Target, a DNA-binding MarR family transcriptional regulator from Actinomycetes: MELDNAVFHLLRRALQEHTANWQAQLPRMTKPQYAVLRAVYEHPGLEQAALGQLAAIDKATLASLLLRLEQRGLLLRTVDAGDRRRRLLQLTDEGRATLEQAAPVADSVDSAMLERLHLHERDQLRQLLGKLTAPPESAPEAESPGTRH

Starting design, a 65-residue minibinder: LNVDLRGMSAKEVYDAFMDQYEENNGYVPPEDFEEFKRAQRAAGRRGDPDYPKYLAEMRRVYAKQ

Predicted starting complex, target first:
Amino acid sequence: MELDNAVFHLLRRALQEHTANWQAQLPRMTKPQYAVLRAVYEHPGLEQAALGQLAAIDKATLASLLLRLEQRGLLLRTVDAGDRRRRLLQLTDEGRATLEQAAPVADSVDSAMLERLHLHERDQLRQLLGKLTAPPESAPEAESPGTRH
Amino acid sequence: LNVDLRGMSAKEVYDAFMDQYEENNGYVPPEDFEEFKRAQRAAGRRGDPDYPKYLAEMRRVYAKQ
């Protein structure tokens, strides 16, 4: 298979272009920083342990990133009143305002690339990437007898 | 390296390094790390008092990747 047709090479190229476009439009906020702020905004009181899985950021990198966002005054980590072992995350007013200013720009970066696709193709891509990133199913695909692809 | 490091303070260089580290899920390429180190030394030559602290911290983080 030629490199130009390799699925994971195409994904690598797409992500490289997306990152370059992001850095041009949002030079003061990295994609992981945005993902964290958005996840906390969408899930008030989110536990730090759950955030890493939601944002696809490893534990050590997440710890560093959260410390830096907290030092910038964008989020807070507080102890759950009902369980002192839990650290809960919430945006500060400055964090919320920063996210609200970034969000339409981030959406524009995404849509500028997605506009290459028809709307039904964007839905198909989302569905296929969802399948690709889901845990493998234990049962084989429906390979009906007498059906040929 | 996508960021122009010239004239940055030691803290600004450190933040740029950490941004790349986090963007790449805990990785900075060796060539880029050399550029960050050069920028720290340049900040030190301009009298930035925090340069030894941030250079040491960058090296600590890089060694763990």

The site lay on target helices and loops around Q23, T30 to P32 and D58 to R68. The binder met it mainly with its first helix, where D15, D19 and E22 formed salt bridges with target R68. All structures and binding effects here were predicted from modelled interfaces, and none was measured. Each round edited the best design so far, called the parent sequence.

## Round 1

The edits were E22K, E23V and N25H. On helix 1, binder E22 had touched target T61, L65 and R68, and E23 had met target K31 and P32. Loop residue N25 had hydrogen-bonded to the target's D58 backbone. The variant was predicted to be a far weaker hit than the parent sequence. It had no reliable pose, perhaps because lysine put a positive charge beside target R68.

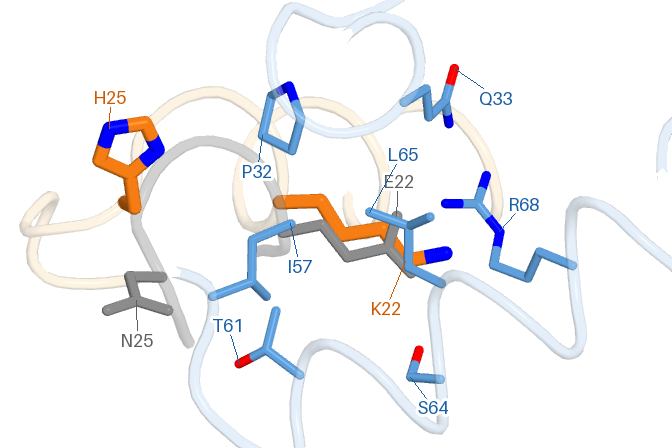
E22K and N25H are laid onto the parent's pose near target T61, L65 and R68, with old side chains gray, new ones orange and target residues blue. Dashes in these pictures mark polar contacts in a single prediction; a bond that most other predictions lack is treated as absent in the text.

## Round 2

E23Y and N25E replaced the binder's hydrogen-bond partners for the target backbone at K31 and D58. This binder was predicted to underperform the parent sequence badly. No dependable pose emerged to show which edit mattered.

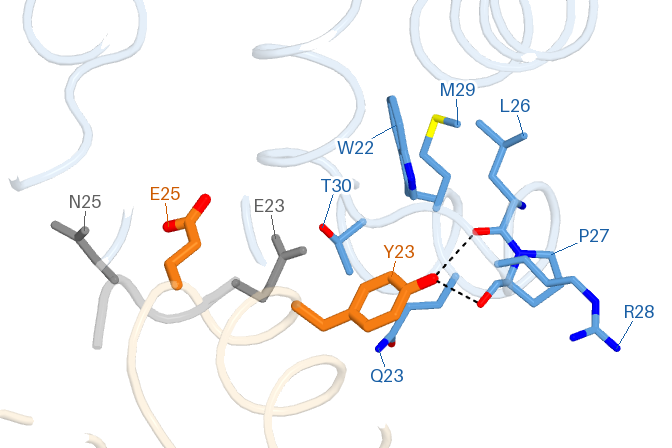
E23Y and N25E are shown with target W22, Q23 and T30.

## Round 3

E23Y was paired with Q20A, at a helix 1 position without steady target contact. With these swapped in, the binder ended up stronger in the prediction and became the parent sequence.

Y23 kept the K31 backbone bond and lay against target T19, Q23, T30, K31 and P32. Binder E22 gained contacts with target T30 and Q33 but left T61, and N25 lost its bond. The broad ring plausibly filled the site better, while the untouching A20 may have favored the helix. Given round 2, tyrosine could not take sole credit.

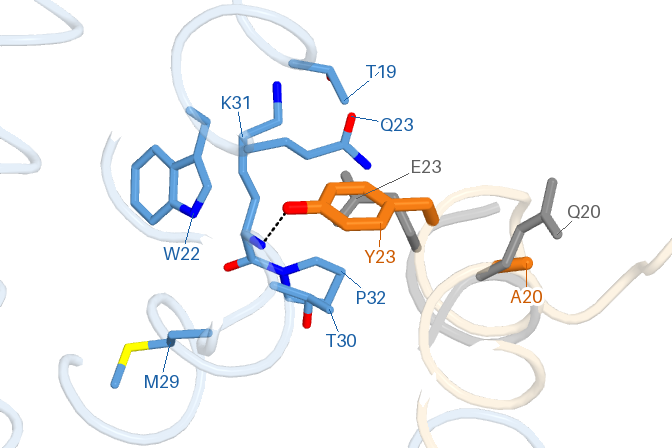
E23Y and Q20A are shown with target T19, Q23 and T30 to P32.

## Round 4

D15F and E22Q removed two binder acids that paired with target R68; E22 also hydrogen-bonded to target T30 and Q33. The prediction flagged a large affinity loss. The pose became uncertain, probably because neither neutral replacement could form a salt bridge.

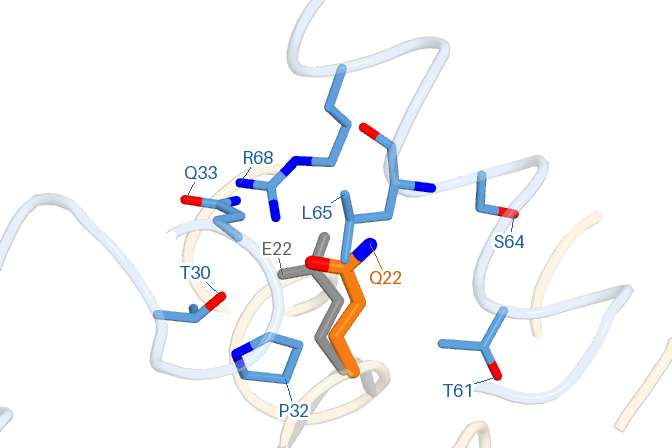
E22Q is laid onto the parent's pose near target T30, Q33 and R68.

## Round 5

The edits were M18L, Y23F and N25L. On helix 1, binder M18 had rested against target R68 and Y23 against the patch around K31, while N25 only grazed the target. The computed outcome was a steep decline, with no trustworthy pose. Branched leucine may have fitted R68 less well than flexible methionine, or the tyrosine hydroxyl may have been missed.

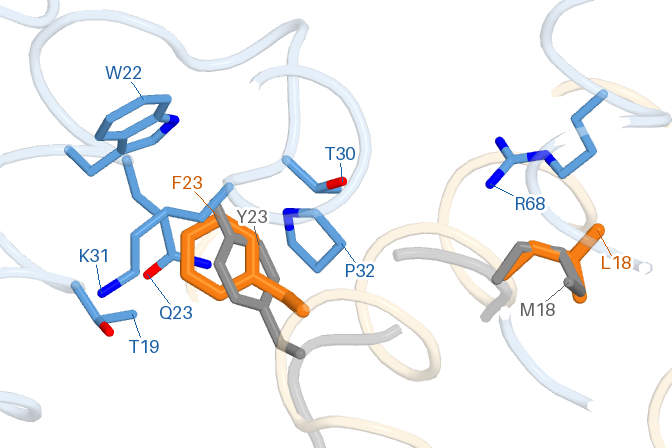
Y23F and M18L are shown with target T19, K31, P32 and R68.

## Round 6

M18F, D19E and Y21K altered helix 1, where M18 touched target R68, D19 met T30 and R68, and Y21 leaned on T61. The variant was a much weaker predicted hit than the parent sequence. It lacked a convincing pose. Larger side chains may have crowded R68, although the lost ring at binder position 21 could also have mattered.

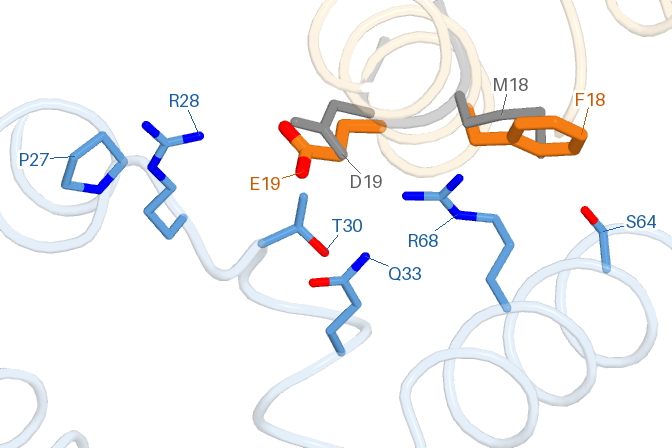
D19E and M18F are shown with target T30, Q33 and R68.

## Round 7

Y21F, E22Q and Y23M changed consecutive binder residues that touched target T61, R68 and K31, respectively. This binder was expected to fall far short of the parent sequence. The model could not place it reliably. Losing both a charge and a ring offered a possible explanation.

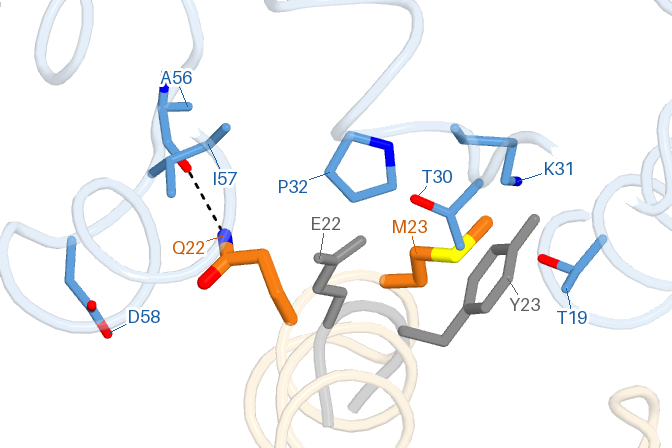
Y23M and E22Q are shown with target T19, T30, K31 and P32.

## Round 8

D19E lengthened a binder acid beside target T30 and R68, and Y21F removed a hydroxyl from the ring against target T61. With these swapped in, predicted binding was far weaker, and no clear pose remained. Since the charge was preserved, the result suggested that side-chain reach or the hydroxyl mattered.

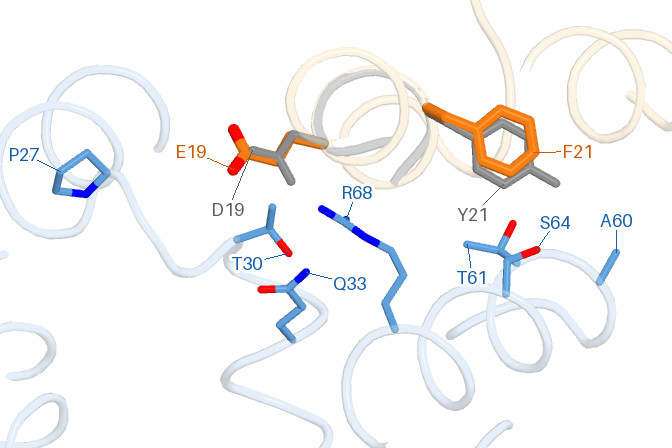
D19E and Y21F are laid onto the parent's pose near target T30, T61 and R68.

## Round 9

D15R, M18Q and D19Y replaced three binder residues surrounding target R68. The model flagged a severe loss of affinity and gave no firm pose. Two salt bridges were no longer possible, and the new arginine probably repelled the target's.

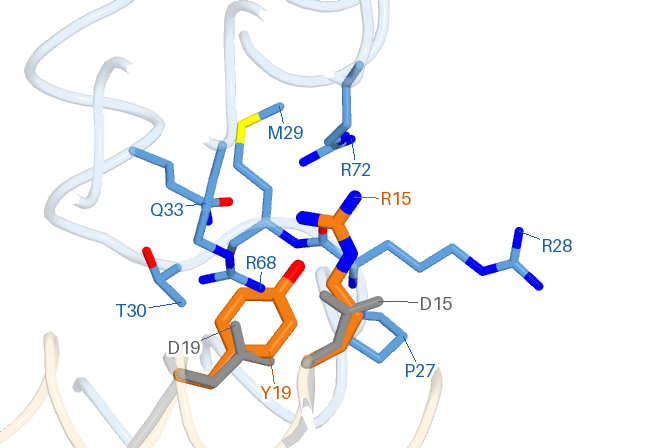
D19Y and D15R are laid onto the parent's pose near target T30 and R68.

## Round 10

The edits were N25E, A56E and K64N. Binder N25 had brushed target D58 and T61, while A56 and K64, on helix 3, had no steady contact. The predicted outcome was an improvement, and all three were carried forward.

E25 still only brushed the target and the others stayed clear, so contacts did not explain the gain. A more negative binder might have suited this basic site. N25E, also present in round 2, was evidently acceptable in this background.

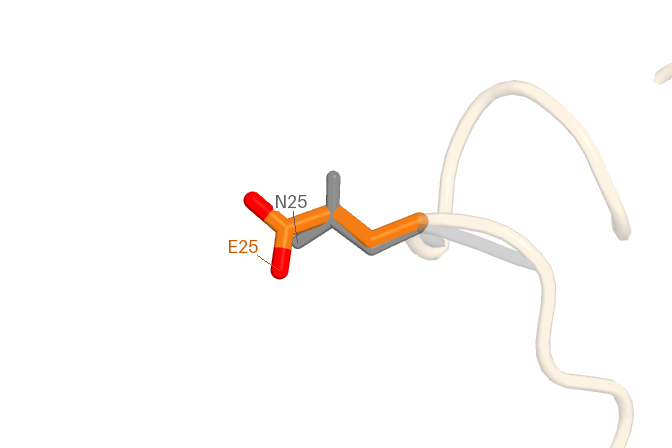
N25E is shown, with no target residue close enough to draw.

## Round 11

E22W and Y23T replaced the binder acid linking target T30, Q33 and R68, and the ring beside target P32. The variant was predicted to be a far weaker hit, without a credible pose. Tryptophan was probably too bulky for this polar spot, and threonine too small to cover the neighboring patch.

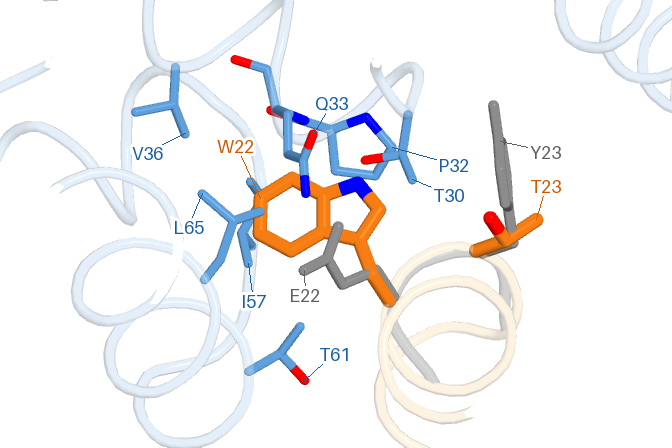
E22W and Y23T are laid onto the parent's pose near target T30, P32 and Q33.

## Round 12

V28I and P29S changed two binder loop residues with no lasting target contact. This binder was predicted to outperform the parent sequence and took its place.

Neither new residue engaged the target. Binder E22 stopped packing against target R68 while keeping the salt bridge, and G26 lost a backbone hydrogen bond to target T61. The contacts thus left the gain unexplained, though the loop's shape may have changed.

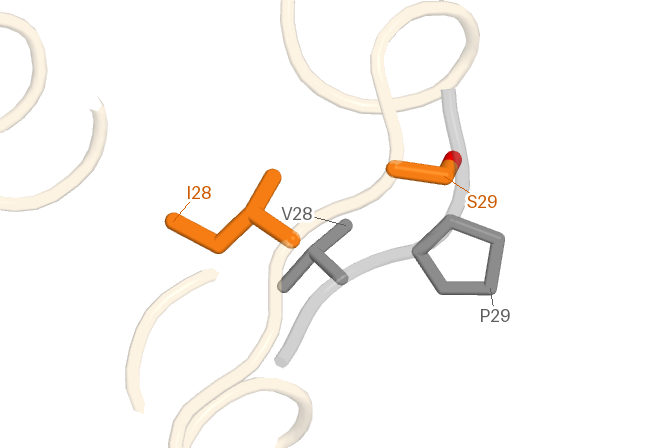
V28I and P29S are shown, with no target residue close enough to draw.

## Round 13

Y23E replaced the binder ring spanning target T19, Q23 and T30 to P32, and V61I changed a helix 3 residue grazing target S64. With both swapped in, the binder ended up much weaker in the model.

E23 kept the K31 backbone bond but packed only against target T30 and P32, and I61 made no steady contact. Binder D19 gained a hydrogen bond to target Q33, while E22 lost its packing there. The smaller footprint at position 23 was the likely cost.

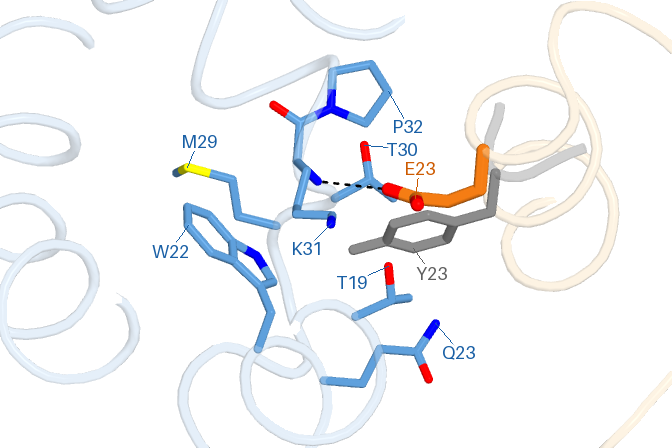
Y23E is shown with target T19, Q23 and T30 to P32.

## Round 14

The edits were Y14Q, M18Q and E57Y. Binder M18 had packed against target R68, while Y14 skimmed R68 and E57, on helix 3, skimmed target Q71. The prediction flagged a large drop in affinity. The pose was unresolved, possibly because the glutamines gave R68 less nonpolar cover.

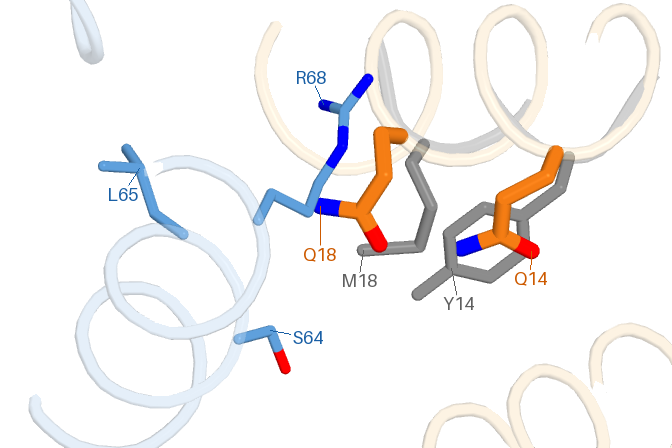
M18Q and Y14Q are laid onto the parent's pose near target S64, L65 and R68.

## Round 15

D19S and Y23Q changed the binder's contacts with target T30 and R68 and with the K31 patch. The computed outcome was a sharp decline, with no settled pose. Both replacements could hydrogen-bond, but that probably did not make up for a charge and a ring.

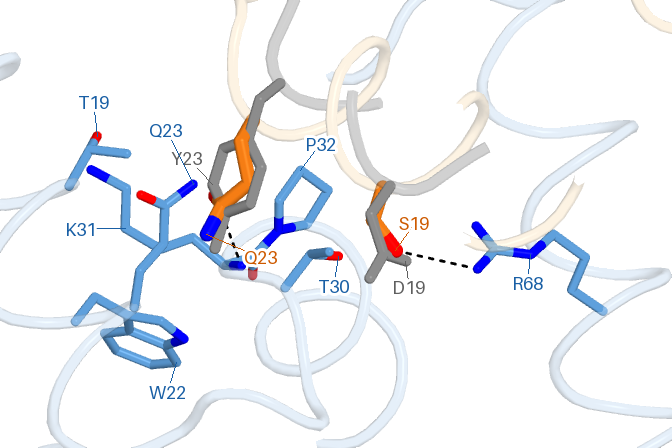
Y23Q and D19S are shown with target T30, K31, P32 and R68.

## Round 16

Y14D, Y23D and R60V replaced the binder ring at target K31 and two residues lightly touching the target, Y14 at R68 and R60 at L67. The variant was a far weaker predicted hit than the parent sequence.

D23 hydrogen-bonded to target T19, Q23 and K31 and packed against T19 and T30, but no longer against P32. D14 and V60 made no steady contact, and binder E22 shifted its packing from target Q33 to T30. Extra hydrogen bonds apparently did not repay the lost surface.

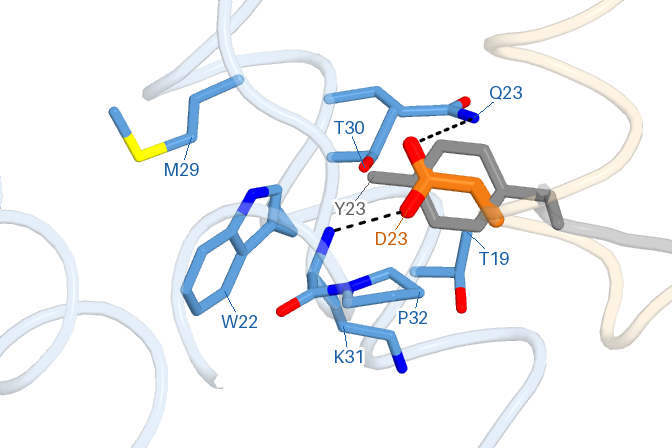
Y23D is shown with target T19, Q23, T30 and K31.

## Round 17

D19N, Y21F and E22D altered both binder acids between target T30 and R68, plus the ring against T61. This binder was predicted to underperform the parent sequence by a wide margin, and its pose was unreliable. Asparagine lacked the charge, and aspartate may have been too short for E22's network.

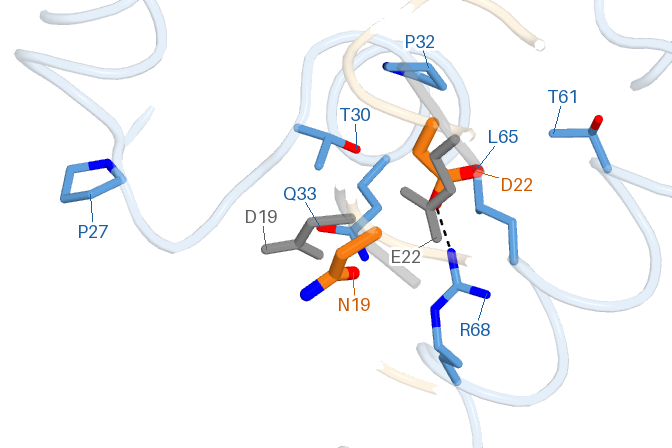
E22D and D19N are shown with target T30, Q33 and R68.

## Round 18

E22Q and Y23F changed the binder residues meeting target Q33 and R68 and the K31 patch. With these swapped in, modelled binding was far weaker, with no secure pose. Shape was largely preserved, which pointed to the missing charge, the missing hydroxyl or both.

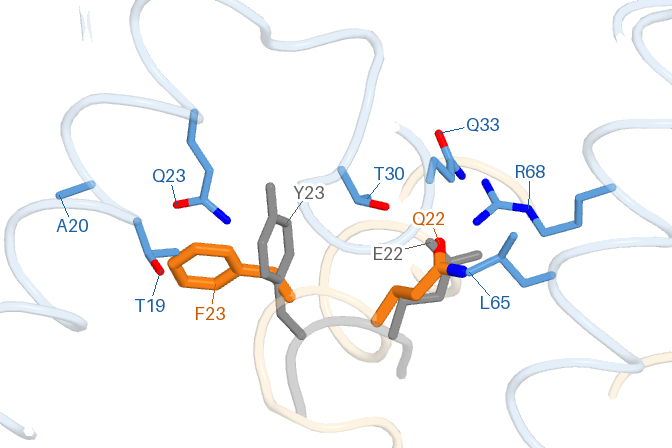
Y23F and E22Q are laid onto the parent's pose near target Q23, T30, Q33 and R68.

## What the predictions favored

The best design came from round 12 and carried Q20A, E23Y, N25E, V28I, P29S, A56E and K64N. It was predicted to bind far better than the start, with a confidently modelled interface.

Final design: LNVDLRGMSAKEVYDAFMDAYEYNEGYISPEDFEEFKRAQRAAGRRGDPDYPKYLEEMRRVYANQ

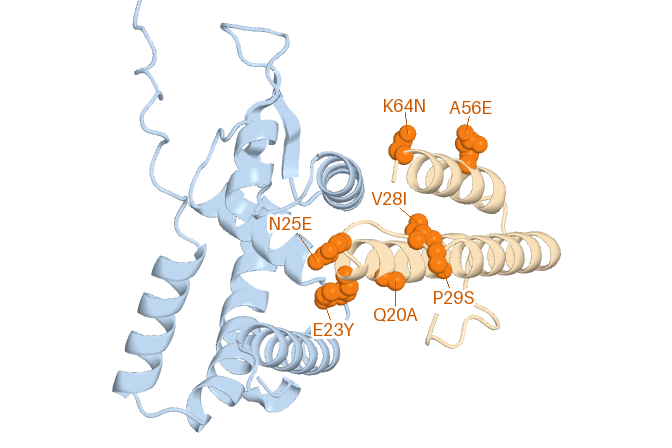
The final complex is shown with the target pale blue, the binder pale orange and side chains differing from the start as orange spheres.

Helix 1 carried the interface. The predictions favored acids at binder D15, D19 and E22 around target R68, with M18 packed alongside and E22 also hydrogen-bonding to target T30 and Q33. They favored tyrosine at binder position 21, against target T61, and at 23, across target T19, Q23 and T30 to P32. The binder's loop and helix 3 offered room for change away from the target.

Every edit was tested in combination, so these preferences remained inferences. With that caution, the predictions argued against neutralizing, reversing or resizing the acids, replacing M18, or exchanging either tyrosine, even for phenylalanine.